# Side-chain changes in a minibinder against a DUF1492 protein

A helical surface mixing charged and hydrophobic side chains poses a chemical problem: a binder must cover the nonpolar atoms without stranding the charges. The target here was a DUF1492 domain-containing protein from Oscillospiraceae, and the binder had 69 residues. All structures and shifts in binding were computed, not measured.

Target sequence: MSTKEWLSRAWKIDNEITALERELLSAKERMLSVTAHYSDIKVQTSKSNKTEDATLKYIEYKNKLECHIDDLYAVKCEIADAISKVTNPTYRTLLELRYLRYMTWEKIAVELDITFQWVHVLHKRALKKIKTVD

Starting binder: SEEEEALRRIRRRFRRYFEQARRLGNRAIANAEYRAIRRELRELEARGVDVSDAASEFRRGVREFLKSQ

Computed backbone of the complex, before any changes:
Amino acid sequence: MSTKEWLSRAWKIDNEITALERELLSAKERMLSVTAHYSDIKVQTSKSNKTEDATLKYIEYKNKLECHIDDLYAVKCEIADAISKVTNPTYRTLLELRYLRYMTWEKIAVELDITFQWVHVLHKRALKKIKTVD
Amino acid sequence: SEEEEALRRIRRRFRRYFEQARRLGNRAIANAEYRAIRRELRELEARGVDVSDAASEFRRGVREFLKSQ
Repeated sequence: MSTKEWLSRAWKIDNEITALERELLSAKERMLSVTAHYSDIKVQTSKSNKTEDATLKYIEYKNKLECHIDDLYAVKCEIADAISKVTNPTYRTLLELRYLRYMTWEKIAVELDITFQWVHVLHKRALKKIKTVD
Repeated sequence: SEEEEALRRIRRRFRRYFEQARRLGNRAIANAEYRAIRRELRELEARGVDVSDAASEFRRGVREFLKSQ
């Protein structure tokens, strides 16, 4: 795994959480819809099975979300620890803005008061300073 | 209702938690409070309270806190 891929893990988990929040909302709406059909006379076994299935789907997505939040905490700590060991303060700040705060390169250039082209040069140099466990 | 008051207390608690965690800049302290609040939400849910909106707000706040560090 490249250093850039390793540093990007938090952003990937954040994107997965966004998708899972959408799935959880859909699962809850489905669960409430099945429950709201109580006025019809139904075979209780069939109605019970559909309500149970919808509830299990909701619980599944809820559990996945909680696991992903735990992973985000852990991965953010790992990335922050690795960046904190970079002694050059400009490299350290650039990596924090990019990989922990998800800033665009254009905004990072403004924040650091440097040209857009220079940001990419500094980024390559900063990546060489990151030590991941072999 | 009692359940609405419980949810209001939890919402106030995690607002304080995010302010305190941001001010201190300590992820370990934030993680401990995150787990405590998550436990309270699970307990309300086990009692039949619909915590889905509050849980979504809480997860969003955690993500924003982690992004601000």

The starting binder, which served as the first lead, engaged the target mainly through its second and third helices.

## 1. D50Y and S52D

D50Y with S52D was predicted to weaken binding. The binder's loop residue Asp50 had formed a salt bridge with target Lys28, whereas Tyr50 offered only a hydrogen bond. On helix 3, Asp52 left that lysine for target Tyr58. Poorer pairing of Lys28 may have been the cost.

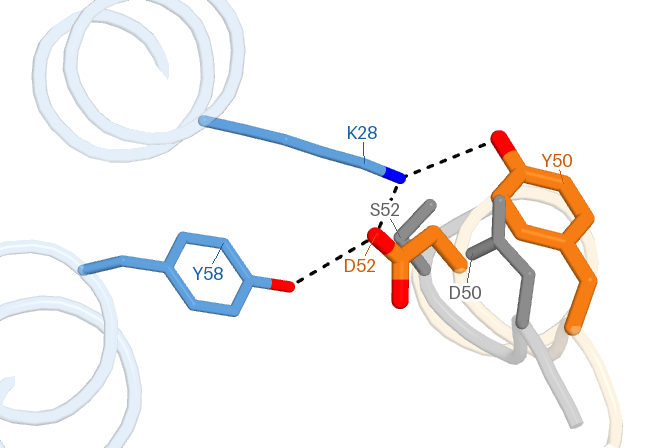
S52D and D50Y near target Lys28 and Tyr58, with old side chains gray, new ones orange and target residues blue. Here and below, any dashes link polar atoms that lie close in one sampled model; only those that persist from model to model count as bonds in the text.

## 2. Y34F and S52E

The predicted effect of Y34F and S52E was negative. Without its hydroxyl, binder residue 34 on helix 2 lost its hydrogen bond to target Asp70; it also stopped touching Ile69. Glu52 reached target Tyr58 but lay near Glu21, where like charges could repel.

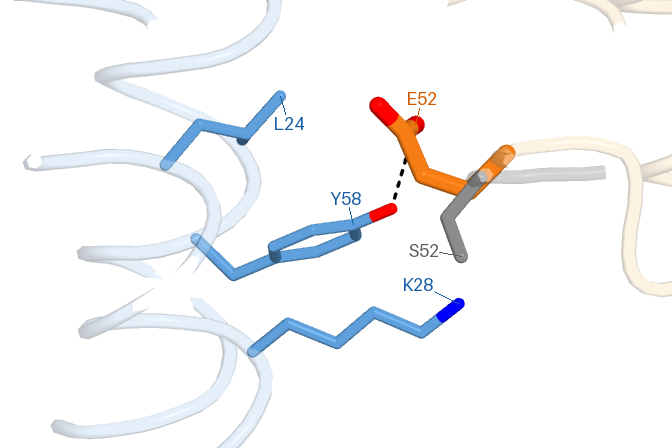
S52E with target Leu24, Lys28 and Tyr58.

## 3. F14L and Y17A

The F14L/Y17A mutant underperformed the current lead in silico. Both changes lay in binder helix 1, where Ala17 could not replace the tyrosine's hydrogen bond to target Tyr73. Position 14 had no stable target contact either way.

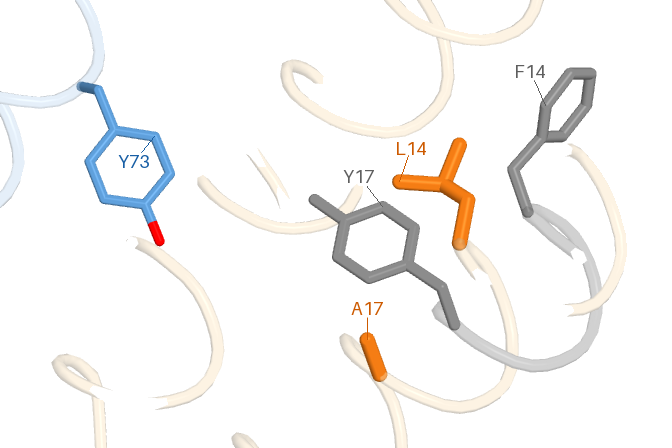
Y17A and F14L with target Tyr73.

## 4. R27F and R38K

Combining R27F and R38K was predicted to diminish binding. On binder helix 2, Phe27 extended the arginine's contact with target Cys77 to Tyr73, Lys76 and Ala80. Lys38 kept the salt bridge to target Asp70 but left Glu66. Salt bridges from binder residues 42, 45 and 50 also disappeared, perhaps outweighing the added packing.

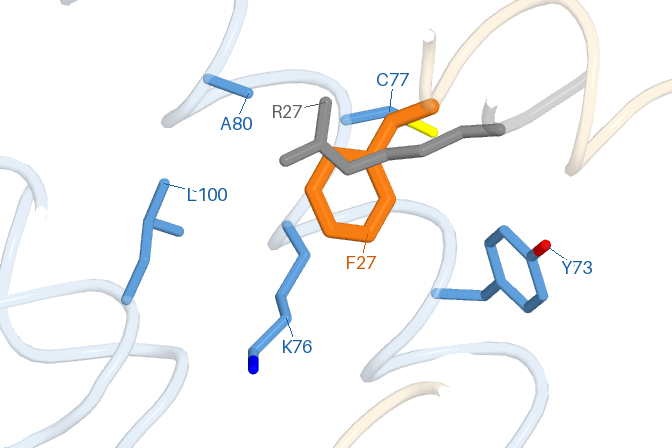
R27F with target Tyr73, Lys76, Cys77 and Ala80.

## 5. R27L, A30G and N31R

The mutant carrying R27L, A30G and N31R was predicted to bind worse. Binder Leu27 covered target Tyr73, Lys76 and Cys77, and Arg31 paired with Asp70. However, binder Arg38 lost its own bridge to Asp70, and position 30 lost a backbone hydrogen bond to Tyr73. Glycine may also have destabilized helix 2.

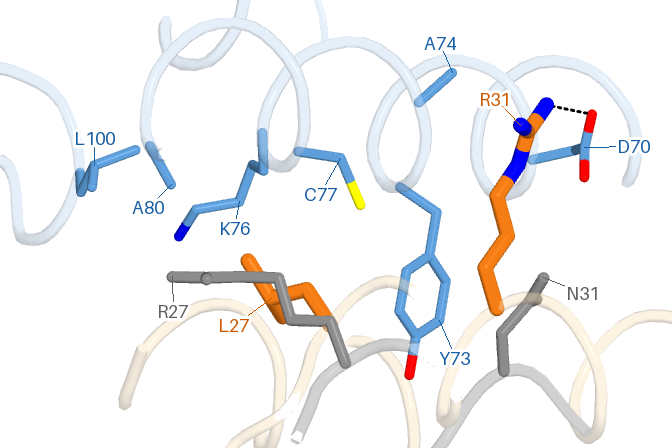
R27L and N31R with target Asp70, Tyr73, Ala74, Lys76 and Cys77.

## 6. S52D and F65Y

Together, S52D and F65Y had a negative predicted effect. Binder Asp52 bridged to target Lys28 and hydrogen-bonded to Tyr58, but the binder's Asp50 lost its bridge, so the lysine merely swapped partners. Position 65 on helix 3 only grazed target Tyr73 with either ring.

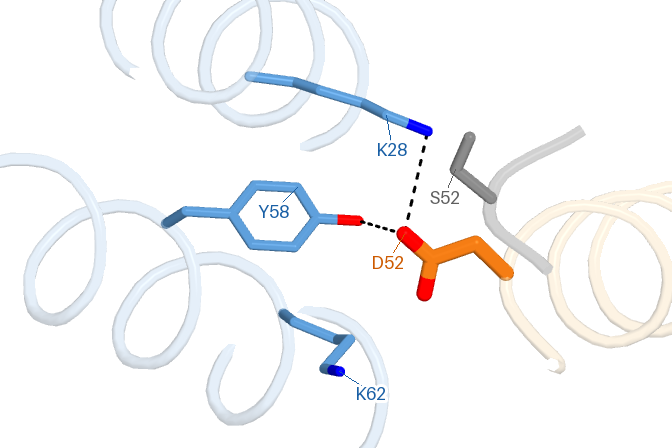
S52D with target Lys28, Tyr58 and Lys62.

## 7. N31R, R35M and V49I

N31R, R35M and V49I were predicted to strengthen binding, and this mutant became the current lead. Where binder Asn31 had touched only target Tyr73, the longer arginine also lay against Ala74 and Cys77. Met35 met target Asp70, whereas Arg35 had lacked a stable contact; loop position 49 still had none. Broader packing along helix 2 plausibly offset the salt bridges lost to target Lys28 and Lys62.

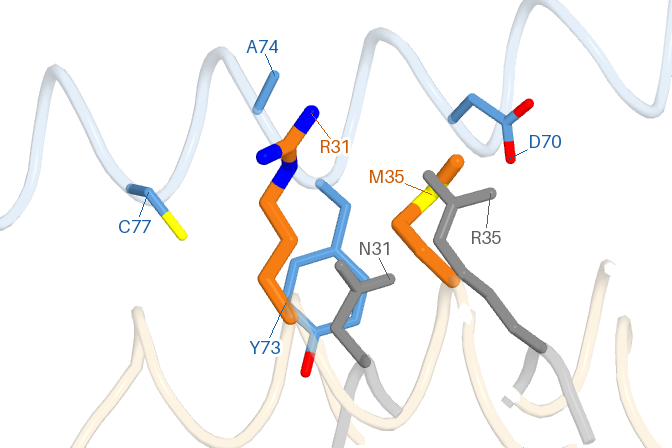
N31R and R35M with target Asp70, Tyr73, Ala74 and Cys77.

## 8. R27Y and R38S

R27Y with R38S was predicted to weaken binding sharply. Binder Tyr27 retained target Cys77 and Ala80 and added Lys76. The short, neutral Ser38, however, gave up the arginine's salt bridges to target Glu66 and Asp70, the likelier source of the penalty.

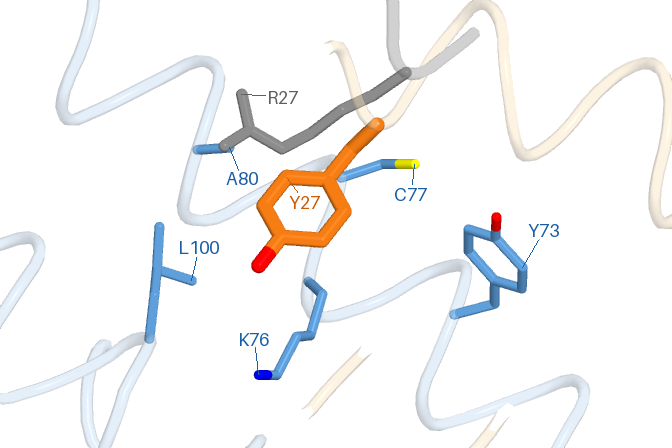
R27Y with target Lys76, Cys77 and Ala80.

## 9. R31W and F65M

In silico, the R31W/F65M mutant underperformed the current lead. Binder Trp31 kept target Tyr73 but lost Ala74 and Cys77, suggesting that a rigid ring followed this surface less well than a flexible chain. Met65 settled against Tyr73, while binder Met35 left target Asp70.

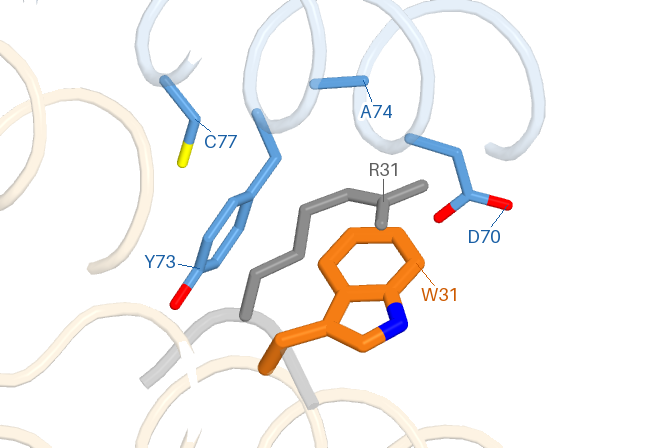
R31W with target Asp70, Tyr73, Ala74 and Cys77.

## 10. R38V and L66F

With R38V and L66F, the binder was predicted to bind far worse. No reliable complex emerged, so new contacts were unknown. Valine removed the charge that had paired with target Glu66 and Asp70, and phenylalanine may have crowded the site that binder Leu66, on helix 3, had occupied against target Leu72, Tyr73 and Lys76.

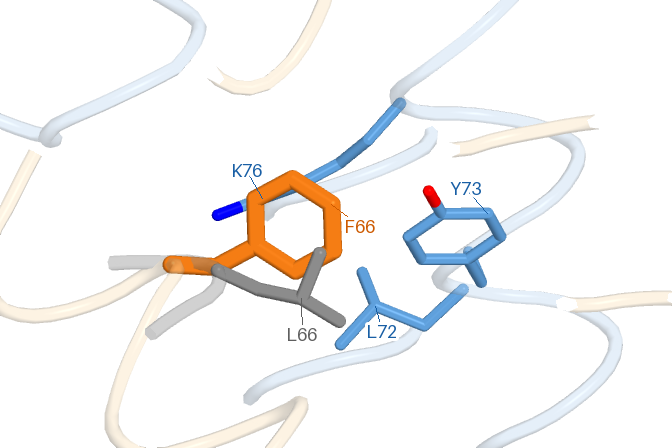
L66F with target Leu72, Tyr73 and Lys76.

## 11. A30F, V62M and K67G

The predicted effect of A30F, V62M and K67G was strongly negative, and the binder could not be placed with confidence. Its Ala30 had brushed target Tyr73 and its Val62 had rested against it, so larger residues may not have fitted. Binder Lys67 had made only glancing contacts, though glycine could have frayed helix 3.

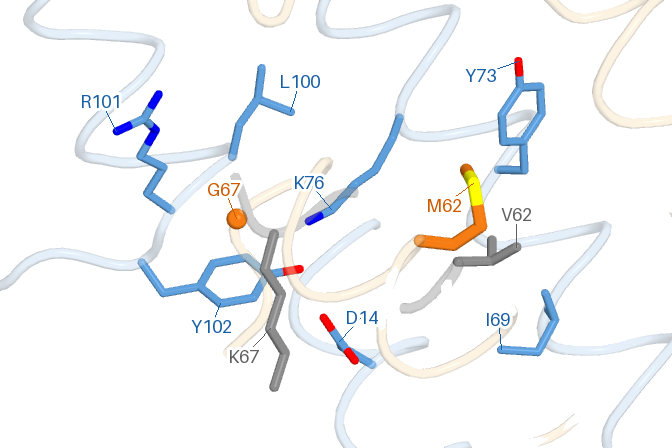
K67G and V62M with target Asp14, Tyr73, Lys76, Arg101 and neighbors.

## 12. I29K and S56E

I29K and S56E were predicted to boost binding, and both were carried into the current lead. On binder helix 3, Ser56 had lacked a stable contact, but the longer, acidic Glu56 formed a salt bridge with target Lys28. This probably contributed, although Lys29, which like Ile29 had no lasting target contact, could have acted indirectly.

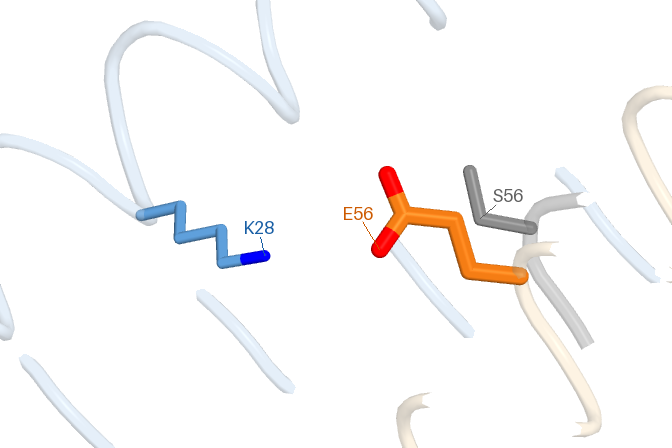
S56E with target Lys28.

## 13. Y34L, R63E and K67L

Introducing Y34L, R63E and K67L was predicted to diminish binding greatly and left the binding geometry uncertain. On helix 3, binder Arg63 had bridged target Asp14 and Glu21, hydrogen-bonded to Thr18 and touched Ile17 and Ile69; glutamate would probably be repelled there. Leu34 could not supply the tyrosine's hydrogen bond to target Asp70, while Lys67 had scarcely reached the target.

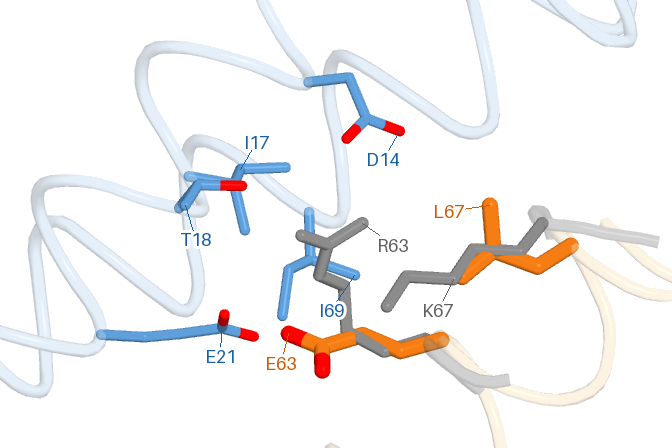
R63E and K67L, laid onto the earlier design's pose, with target Asp14, Ile17, Thr18, Glu21 and Ile69.

## 14. R27G, M35A and F65L

The R27G/M35A/F65L mutant underperformed by a wide margin in silico. All three smaller binder residues lacked stable target contacts: Gly27 gave up Cys77 and Ala80, Ala35 gave up Asp70, and Leu65 no longer brushed Tyr73. Binder Glu56 also lost its bridge to target Lys28.

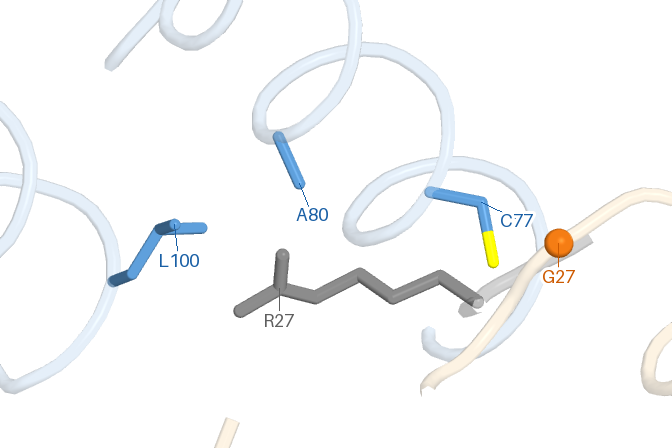
R27G with target Cys77, Ala80 and Leu100.

## 15. Y34R, R38Y and F65S

Y34R, R38Y and F65S were predicted to weaken binding severely, and the binder shifted on the target. Its Arg34 bridged to target Asp70, but Tyr38 merely touched Glu66, and Ser65 had no stable contact. Exchanging the ring and the charge preserved composition at that pair, but apparently not the fit.

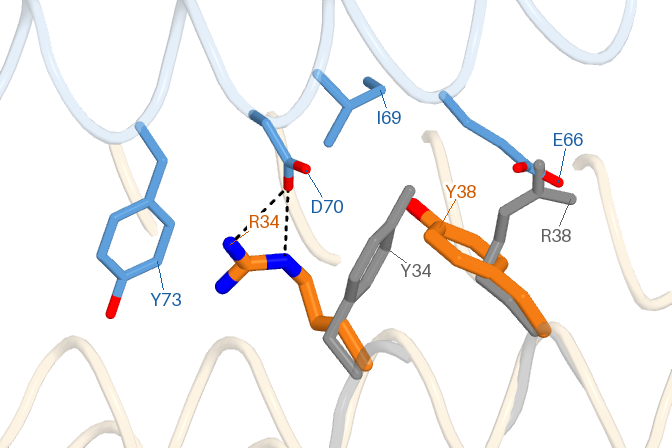
Y34R and R38Y with target Glu66, Ile69, Asp70 and Tyr73, the old binder laid onto the new pose.

## 16. F14Q and R27L

F14Q with R27L left predicted binding essentially unchanged, and the current lead was retained. Binder position 14 still had no stable target contact. Leu27 kept target Cys77 and traded Ala80 for Tyr73 and Lys76, suggesting that packing mattered more than charge here.

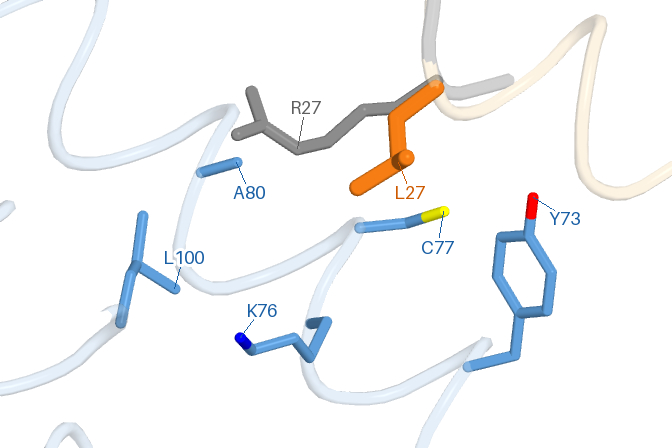
R27L with target Tyr73, Lys76, Cys77 and Ala80.

## What the predictions favored

The best design was mutant 12, carrying I29K, N31R, R35M, V49I and S56E. It was predicted to bind far better than the starting binder, with a confidently modelled interface.

Final binder: SEEEEALRRIRRRFRRYFEQARRLGNRAKARAEYMAIRRELRELEARGIDVSDAAEEFRRGVREFLKSQ

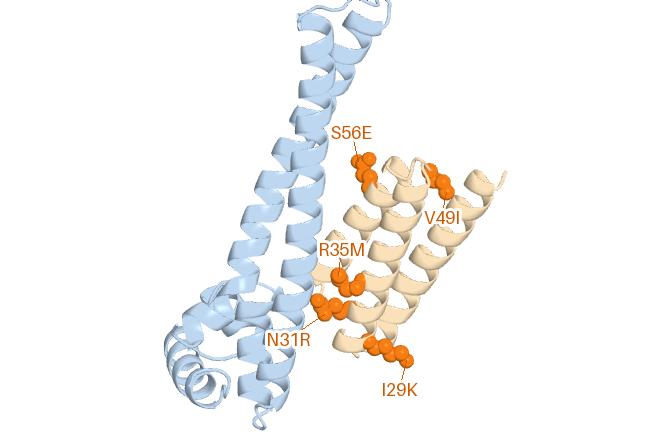
The final complex, with the target pale blue, the binder pale orange and side chains differing from the start as orange spheres.

Because changes always came in groups, preferences at single positions were inferences. The predictions favored binder arginines facing the target's acids: Arg38 at Glu66 and Asp70, Arg59 at Glu66, and Arg63 at Asp14 and Glu21. Binder Glu56 supplied an acid for target Lys28.

Around target Tyr73, they favored hydrogen bonding from binder Tyr17, compact hydrophobic residues such as Val62 and Leu66, and Tyr34, whose hydroxyl also reached target Asp70. Flexible binder chains suited the adjoining surface: Met35 at target Asp70, Arg31 across Ala74 and Cys77, and arginine or leucine at position 27 against Cys77.

The computed results argued against replacing binder Tyr34 or Arg38, reversing the charge at 63, placing an acid at 52, introducing glycine into the contacting helices, or adding bulk at positions 30, 62 and 66.